Scientist: An arginine on a helix of bacterial corrinoid adenosyltransferase marks the site this nanobody faces.

The target is: MSIYTRGGDRGRTRLVGGVRDKDDIRIEAYGTLDEANAFVGDAISRLDPIRDRDLAAHLLEIQQELFDCGADLAALPGKRPYKVHAEMTDRLEPLIDSYLAEALPVQRFIIPGGHPAAAALHVCRVLVRRAERRVVTLSHREEINPEVLRYLNRLSDFFFAAARAINARTGTGDIEYVRSPIVFRNSGGHNPSNPKLNPPDDPGGNA

The starting nanobody is: QVQLVESGGGLVQPGRSLRLSCAASGYTVSIGIDAWYRQAPGKQRELVASIVVGDRAGYADSVKGRFTISRDNGKNTVYLQMNSLKPEDTAVYYCNVSSQRYWGQGTQVTVSS

Predicted complex (target, then binder):
């Protein structure tokens, strides 16, 4: 069986319920998720098989769930039941709390980076944030599964927490932004550089 | 559903070798993150070896250099080659796969004179 079909060679692609142009907003949102998912694979490749087995298992499951998100975005409304449900997001929350607890609290913004796996997880974080913005744009024009937006929003927090955990596990630590103001005092703050803690005036986004 | 069947355990003399097998169904080992754990009497289960996508492997310090984890995609099977066995390697060995919480029933390895 060939891995190519030639069905997309003319700038069109197949969706559940029809064919659309490749630059369609729905197709763009799906394609952005595909890009983010590829980088999750990159992050997994940088993890230690013993130290990080727990995180690697979660990331593989997340890759399956990102396919589910893409499938729901590619499906035209009403053509089939949605795959993404609330419990997929709910399960991330205790994991986020656990991974953040592995790192010492910070009072300042941190620079994304550190150990190569942590840096890769930060790339995943910003890509899924971009994907969420594309889904928000789509949601203004077409019906979408709202659980996809909720999932992507929480998933960016997961990647942040995982990156913090990797830097703690490796003894690399997080690098503070030297000119940062103090942004956490007594809250047990986890990410002064997380845009969600300091969002722009954009009500639709995971900034 | 995922099923994991371990085999290859037994009684061996110190210094000898054993090869454990974990045959999987309902799960594709070549794309997963697979592992062997062991549990000695009265001790907690410990991670012994793990293999990730691209066949990069990691080992607990106690077995590094003596044990090798590998997999055979054609047989959908994960292996643990255990060389230079010591009495302290005596344990029940369990297979575990990355995306599942399923464990096999375990296979006993006893290293004794």
């Amino acid at each position: 069986m060939s891995i190519y079909t030639r069905g997309g060679d003319r700038g069109r692609t197949r969706l559940v319920g029809g064919v659309r142009d490749k630059d369609d907003i729905r197709i763009e949102a799906y394609g952005t998720l595909d890009e983010a998912n590829a980088f999750v694979g990159d992050a997994i490749s940088r993890l230690d098989p013993i130290r990080d087995r727990d995180l690697a298992a979660h990331l593989l499951e997340i890759q399956q769930e990102l396919f589910d998100c893409g499938a729901d975005l590619a499906a035209l409304p009403g053509k089939r039941p949605y795959k993404v449900h609330a419990e997929m997001t709910d399960r991330l929350e205790p994991l986020i709390d656990s991974y953040l607890a592995e790192a010492l609290p910070v009072q300042r913004f941190i620079i994304p980076g550190g150990h190569p796996a942590a840096a890769a997880l930060h790339v995943c974080r910003v890509l899924v944030r971009r994907a969420e913005r594309r889904v928000v744009t789509l949601s203004h024009r077409e019906e979408i599964n709202p659980e996809v937006l909720r999932y992507l929003n929480r998933l960016s927090d997961f990647f942040f927490a995982a990156a913090r955990a990797i830097n703690a596990r490796t003894g690399t630590g997080d690098i503070e932004y030297v000119r940062s103001p103090i942004v956490f005092r007594n809250s047990g703050g986890h990410n002064p550089s997380n845009p969600k803690l300091n969002p722009p005036d954009d009500p639709g986004g995971n900034a | 559903q995922v099923q994991l069947v371990e085999s290859g355990g037994g009684l061996v003399q110190p210094g000898r070798s054993l090869r454990l097998s974990c045959a999987a169904s309902g799960y594709t080992v070549s794309i997963g993150i697979d592992a062997w754990y062991r549990q000695a009497p009265g001790k907690q289960r410990e991670l012994v070896a793990s293999i990730v996508v691209g066949d990069r492997a990691g080992y607990a310090d106690s077995v590094k250099g003596r044990f090798t984890i590998s997999r055979d995609n054609g047989k959908n099977t994960v292996y643990l080659q255990m060389n230079s066995l010591k009495p302290e390697d005596t344990a029940v060995y369990y297979c575990n796969v990355s995306s599942q919480r399923y464990w096999g029933q375990g296979t006993q390895v006893t290293v004794s004179s």

How do they meet?

Colleague: All structures and binding effects here are computed, not measured. Numbering is sequential along each chain, with no antibody scheme. That arginine, target R53, touches binder I33, D34, A35, L47, S50 and N96. Binder CDR2 lies against the target loop around P49.

Scientist: What does S50N/A57L/G58A do to the binder?

Colleague: It ranks far worse than the start. Binder S50 originally hydrogen-bonds to target R53 and the P49 backbone, while positions 57 and 58 graze that loop. Larger side chains may crowd it, but the variant cannot be placed reliably.

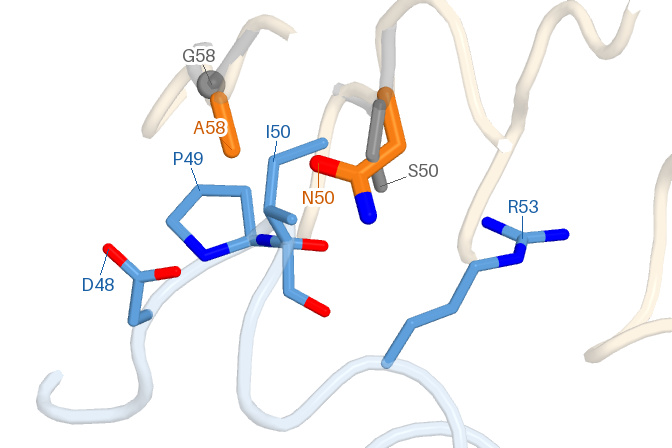
S50N/G58A is overlaid on the earlier pose near target P49, I50 and R53, with old side chains gray, new ones orange and target residues blue. Throughout, dashed lines are the polar contacts of just the one model drawn; the description keeps to bonds found in a majority of the models.

Scientist: And I33N/R56Q/V97W?

Colleague: This is expected to be a much weaker binder. In the start, binder I33 rests against target R53, A56 and L60, binder R56 hydrogen-bonds to the backbone of target S45 and L47, and binder V97 skims target R53. Losing a hydrophobic contact or those bonds could matter, though no dependable pose emerges.

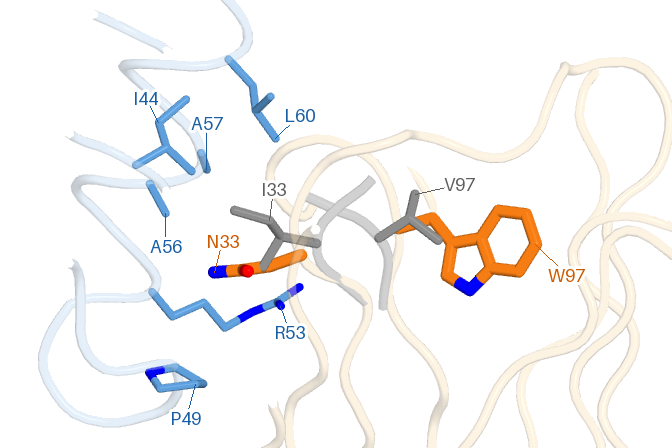
I33N/V97W is superimposed on the earlier pose beside target R53, A56 and L60.

Scientist: What about A35L/V52P/A57S?

Colleague: It comes out far behind in the prediction, and the nanobody sits differently. Binder position 35 leaves target R53 to graze R51, position 52 moves from target P49 to D54, and position 57 shifts toward target R53. Proline may distort CDR2.

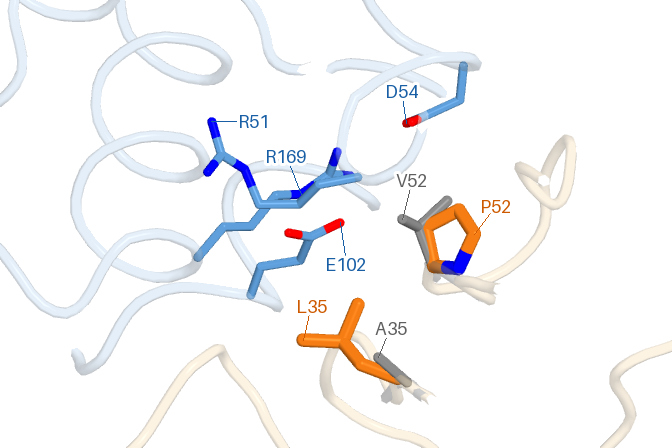
V52P/A35L appears near target R51 and D54, with the old binder laid onto the new pose.

Scientist: How does T28I/I33V/D34N fare?

Colleague: It ranks worse than the start. Binder V33 trades target L60 for A57, and position 28 makes no lasting contact. Target R53 loses hydrogen bonds from binder positions 33, 34 and 50 and the N96 backbone, which may explain the decline.

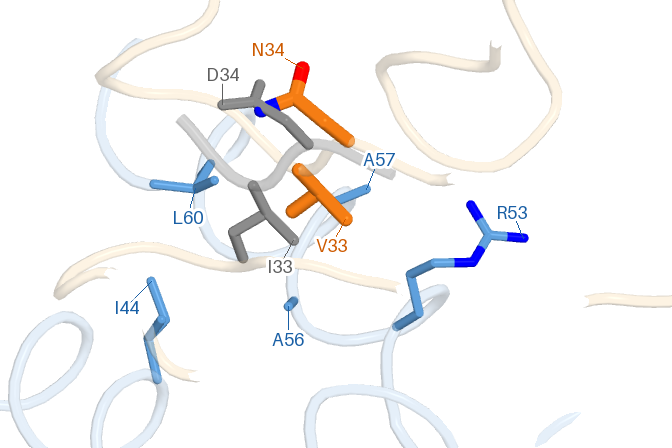
I33V/D34N is shown with target R53, A56, A57 and L60.

Scientist: What happens with G32F/R56Q/N96R?

Colleague: It is predicted to be very harmful, with no trustworthy pose. It alters two hydrogen-bonding residues, binder R56 and N96, and adds bulk where G32 brushes target L60. A new arginine near target R53 might also be repelled.

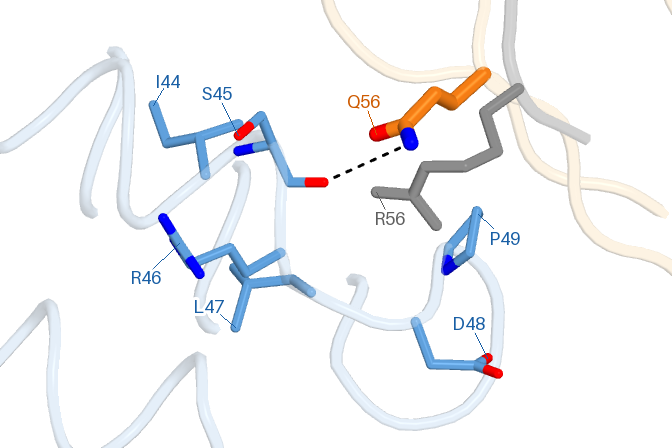
R56Q is drawn beside target S45, L47 and P49.

Scientist: And I33V/V52L/S99D?

Colleague: This is expected to be a stronger binder and becomes the best design so far. Binder S99 had no steady partner, whereas D99 forms a salt bridge with target R53 and touches D54. Binder L52 reaches beyond target P49 to L47 and A56. Charge pairing and fuller hydrophobic contact are plausible reasons. Binder V33 again trades target L60 for A57, and its own contribution is unclear.

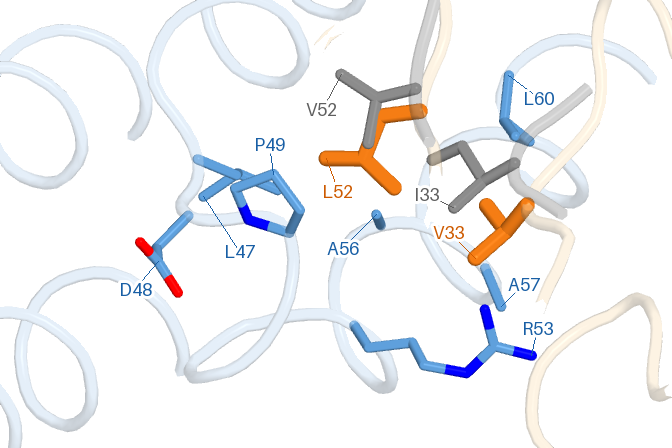
I33V/V52L is shown among target L47, P49, R53, A56 and A57.

Scientist: What does S30V/A35Q/V53P do on that background?

Colleague: It ranks better and is carried forward. Binder V53 only grazed target I44, but P53 nestles against I44 and L60, a hydrophobic patch that may suit its ring. Binder Q35 keeps the contact with target R53, and binder V30 has no steady partner. Target R53 gains a hydrogen bond from binder Y37 but loses those from D34, S50 and N96, so these three seem dispensable here.

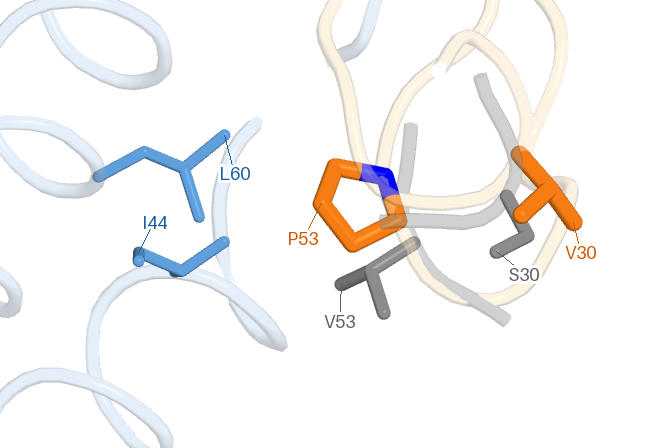
V53P/S30V appears with target I44 and L60.

Scientist: How about G32V/L52Y/R101Y?

Colleague: The prediction puts it far behind the best design so far, without a reliable pose. It removes the charge that pairs binder R101 with target E61, enlarges position 32 near target L60, and puts a bulky, partly polar ring at 52. Any of these could be responsible.

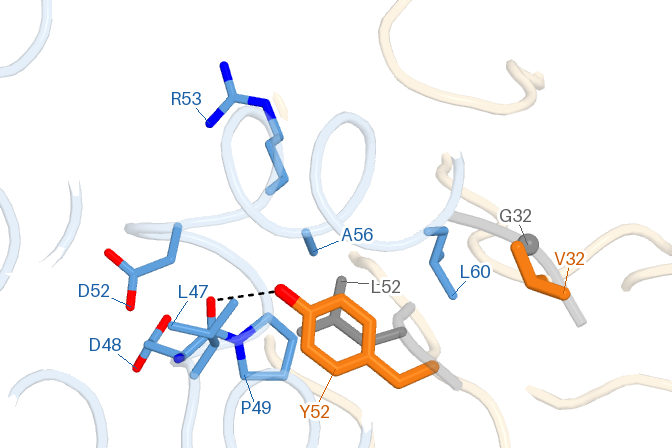
L52Y/G32V is drawn with target L47, P49, A56 and L60.

Scientist: And I31V/Q35Y/L52D?

Colleague: It ranks far worse, and its placement is uncertain. Aspartate probably suits target L47, P49 and A56 poorly, since burying a charge against nonpolar groups is costly. But binder position 35, against target R53, and position 31, skimming target L60, change too.

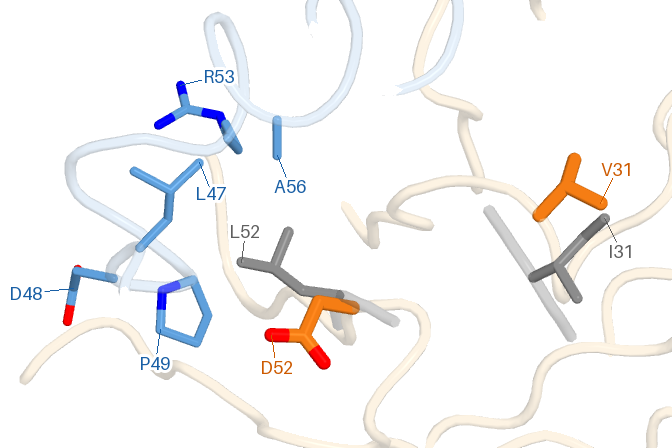
L52D/I31V is laid onto the earlier pose near target L47, P49 and A56.

Scientist: Where does S50Q/G58N/S98W land?

Colleague: A much weaker binder is expected. All three swaps enlarge small residues: binder S50 bonds to the target P49 backbone, binder G58 brushes that loop, and binder S98 grazes target A57. Crowding seems plausible, though there is no convincing pose to confirm it.

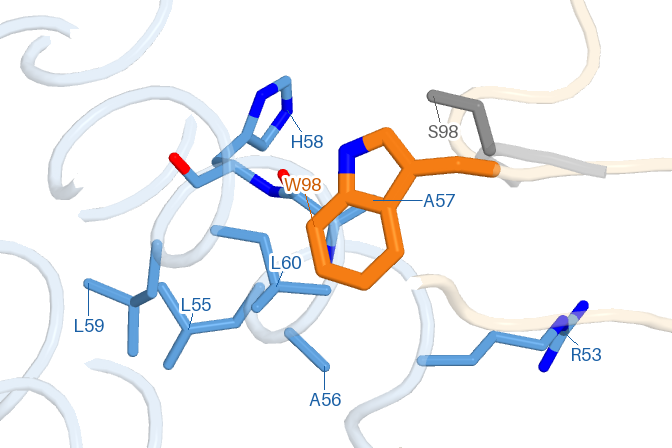
S98W is overlaid on the earlier pose by target R53, A56 and A57.

Scientist: What about L52F/A57I/S98Y?

Colleague: This step ranks worse. Binder F52 adds target D48 and R53 to leucine's contacts, binder Y98 presses on target A57, and binder I57 still only skims target P49. Meanwhile binder V33 shifts from target A57 to L60, and binder P53 loses target I44. The rings may displace neighboring contacts.

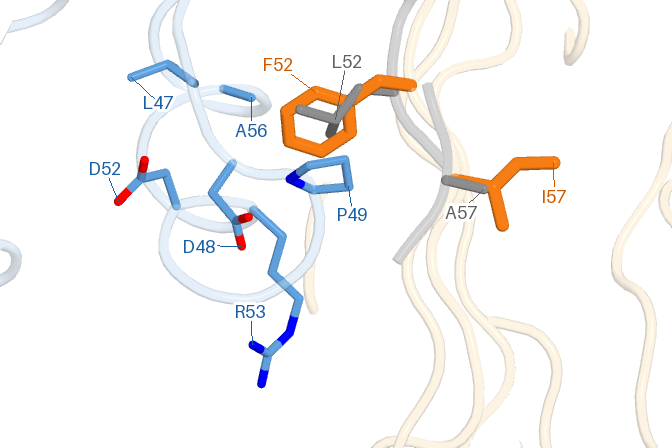
L52F/A57I is shown with target L47, D48, P49, R53 and A56.

Scientist: And T28I/D34E/S98G?

Colleague: It comes out ahead in the prediction and becomes the best design so far. Binder positions 28 and 34 have no steady target contact before or after, and 98 still just grazes target A57, so their own contacts do not explain it. Elsewhere, binder V30 gains target A57 and binder V33 gains target L60, perhaps because the loops settle differently.

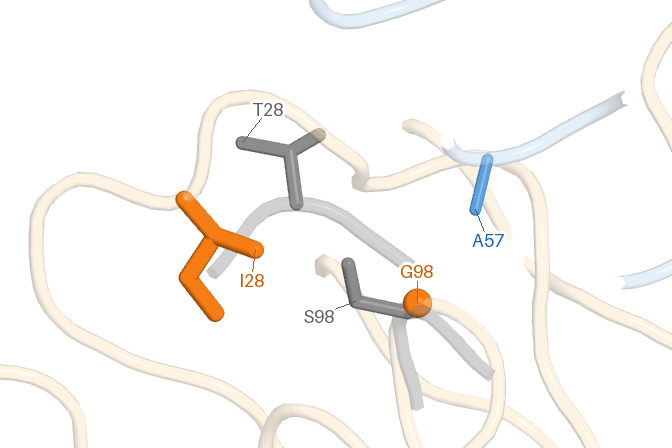
S98G/T28I appears with target A57.

Scientist: What comes of I31L/L52F/G98V?

Colleague: It is predicted to be harmful. Binder F52 again adds target D48, while positions 31 and 98 stay marginal. Binder V30, P53 and R56 lose their packing against target A57, I44 and S45, respectively. Both phenylalanine variants thus lose the I44 contact, although neither isolates that swap.

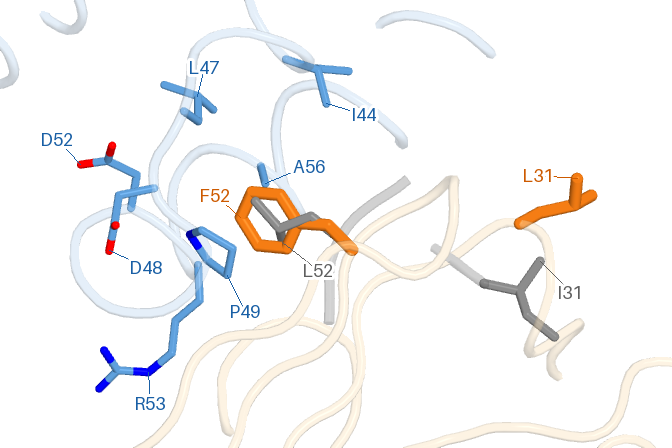
L52F/I31L is drawn near target I44, D48, P49 and R53.

Scientist: How does L52W/R56N/D99Q do?

Colleague: It ranks far worse, with no credible pose. Glutamine cannot keep binder D99's salt bridge to target R53. Asparagine may be too short for binder R56's bonds, by now to the backbone of target I44 and L47, and tryptophan may overfill leucine's place.

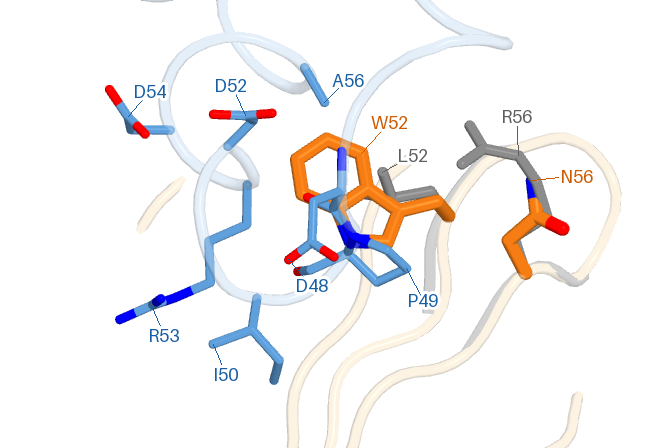
L52W/R56N is superimposed on the earlier pose beside target D48, P49 and R53.

Scientist: And V33I/P53V/G98S?

Colleague: It is expected to be a weaker binder. Binder I33 adds target R53, but binder V53 only grazes target I44 where proline covered I44 and L60. Position 98 stays marginal, binder L52 trades target A56 for I44, and binder V30 and R56 lose packing. The looser cover of the hydrophobic patch may contribute.

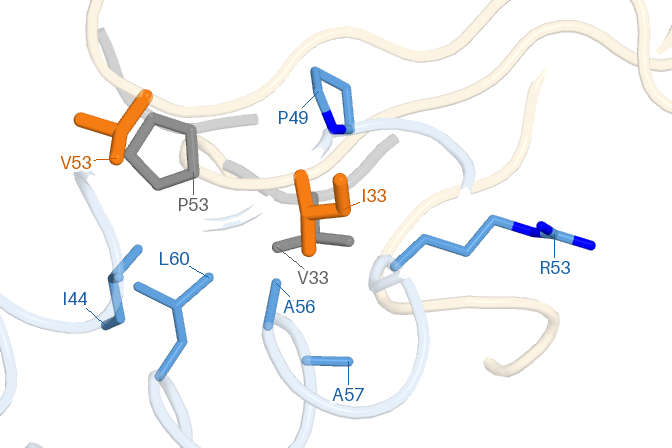
V33I/P53V is shown with target I44, R53, A56 and L60.

Scientist: Which design is best overall?

Colleague: The one combining I33V/V52L/S99D, S30V/A35Q/V53P and T28I/D34E/S98G. It ranks far better than the start, and its interface is predicted with confidence.

Its sequence is: QVQLVESGGGLVQPGRSLRLSCAASGYIVVIGVEQWYRQAPGKQRELVASILPGDRAGYADSVKGRFTISRDNGKNTVYLQMNSLKPEDTAVYYCNVGDQRYWGQGTQVTVSS

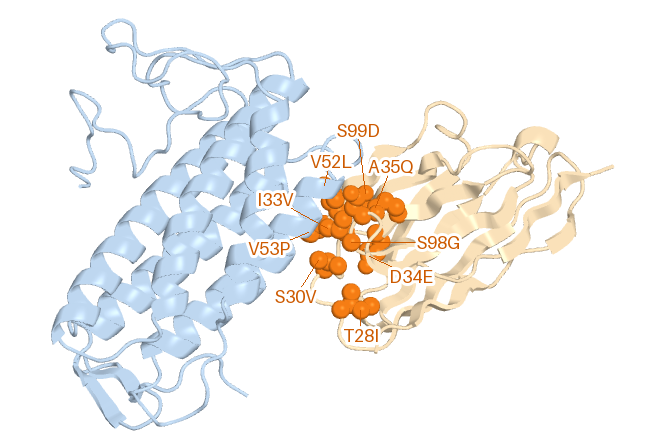
The whole final complex shows the target in pale blue and the binder in pale orange, with side chains that differ from the start as orange spheres.

Scientist: So what does this target want from a binder?

Colleague: The predictions favor surrounding target R53 with an acidic side chain at binder 99, a hydrogen bond from Y37, and packing from Q35 and L47. Binder R101 supplies another charge pair, with target E61. The target's nonpolar I44, L47, P49, A56, A57 and L60 suit modest hydrophobic side chains, here binder V30, V33, L52 and P53. A small serine at binder 50 and a long arginine at 56 bond to the target backbone.

The predictions disfavor designs with aromatics, aspartate or proline at binder 52, more bulk at 32, 50, 58 or 98, or lost charges at 56, 99 or 101. Every step combines swaps, so each single-position preference remains an inference.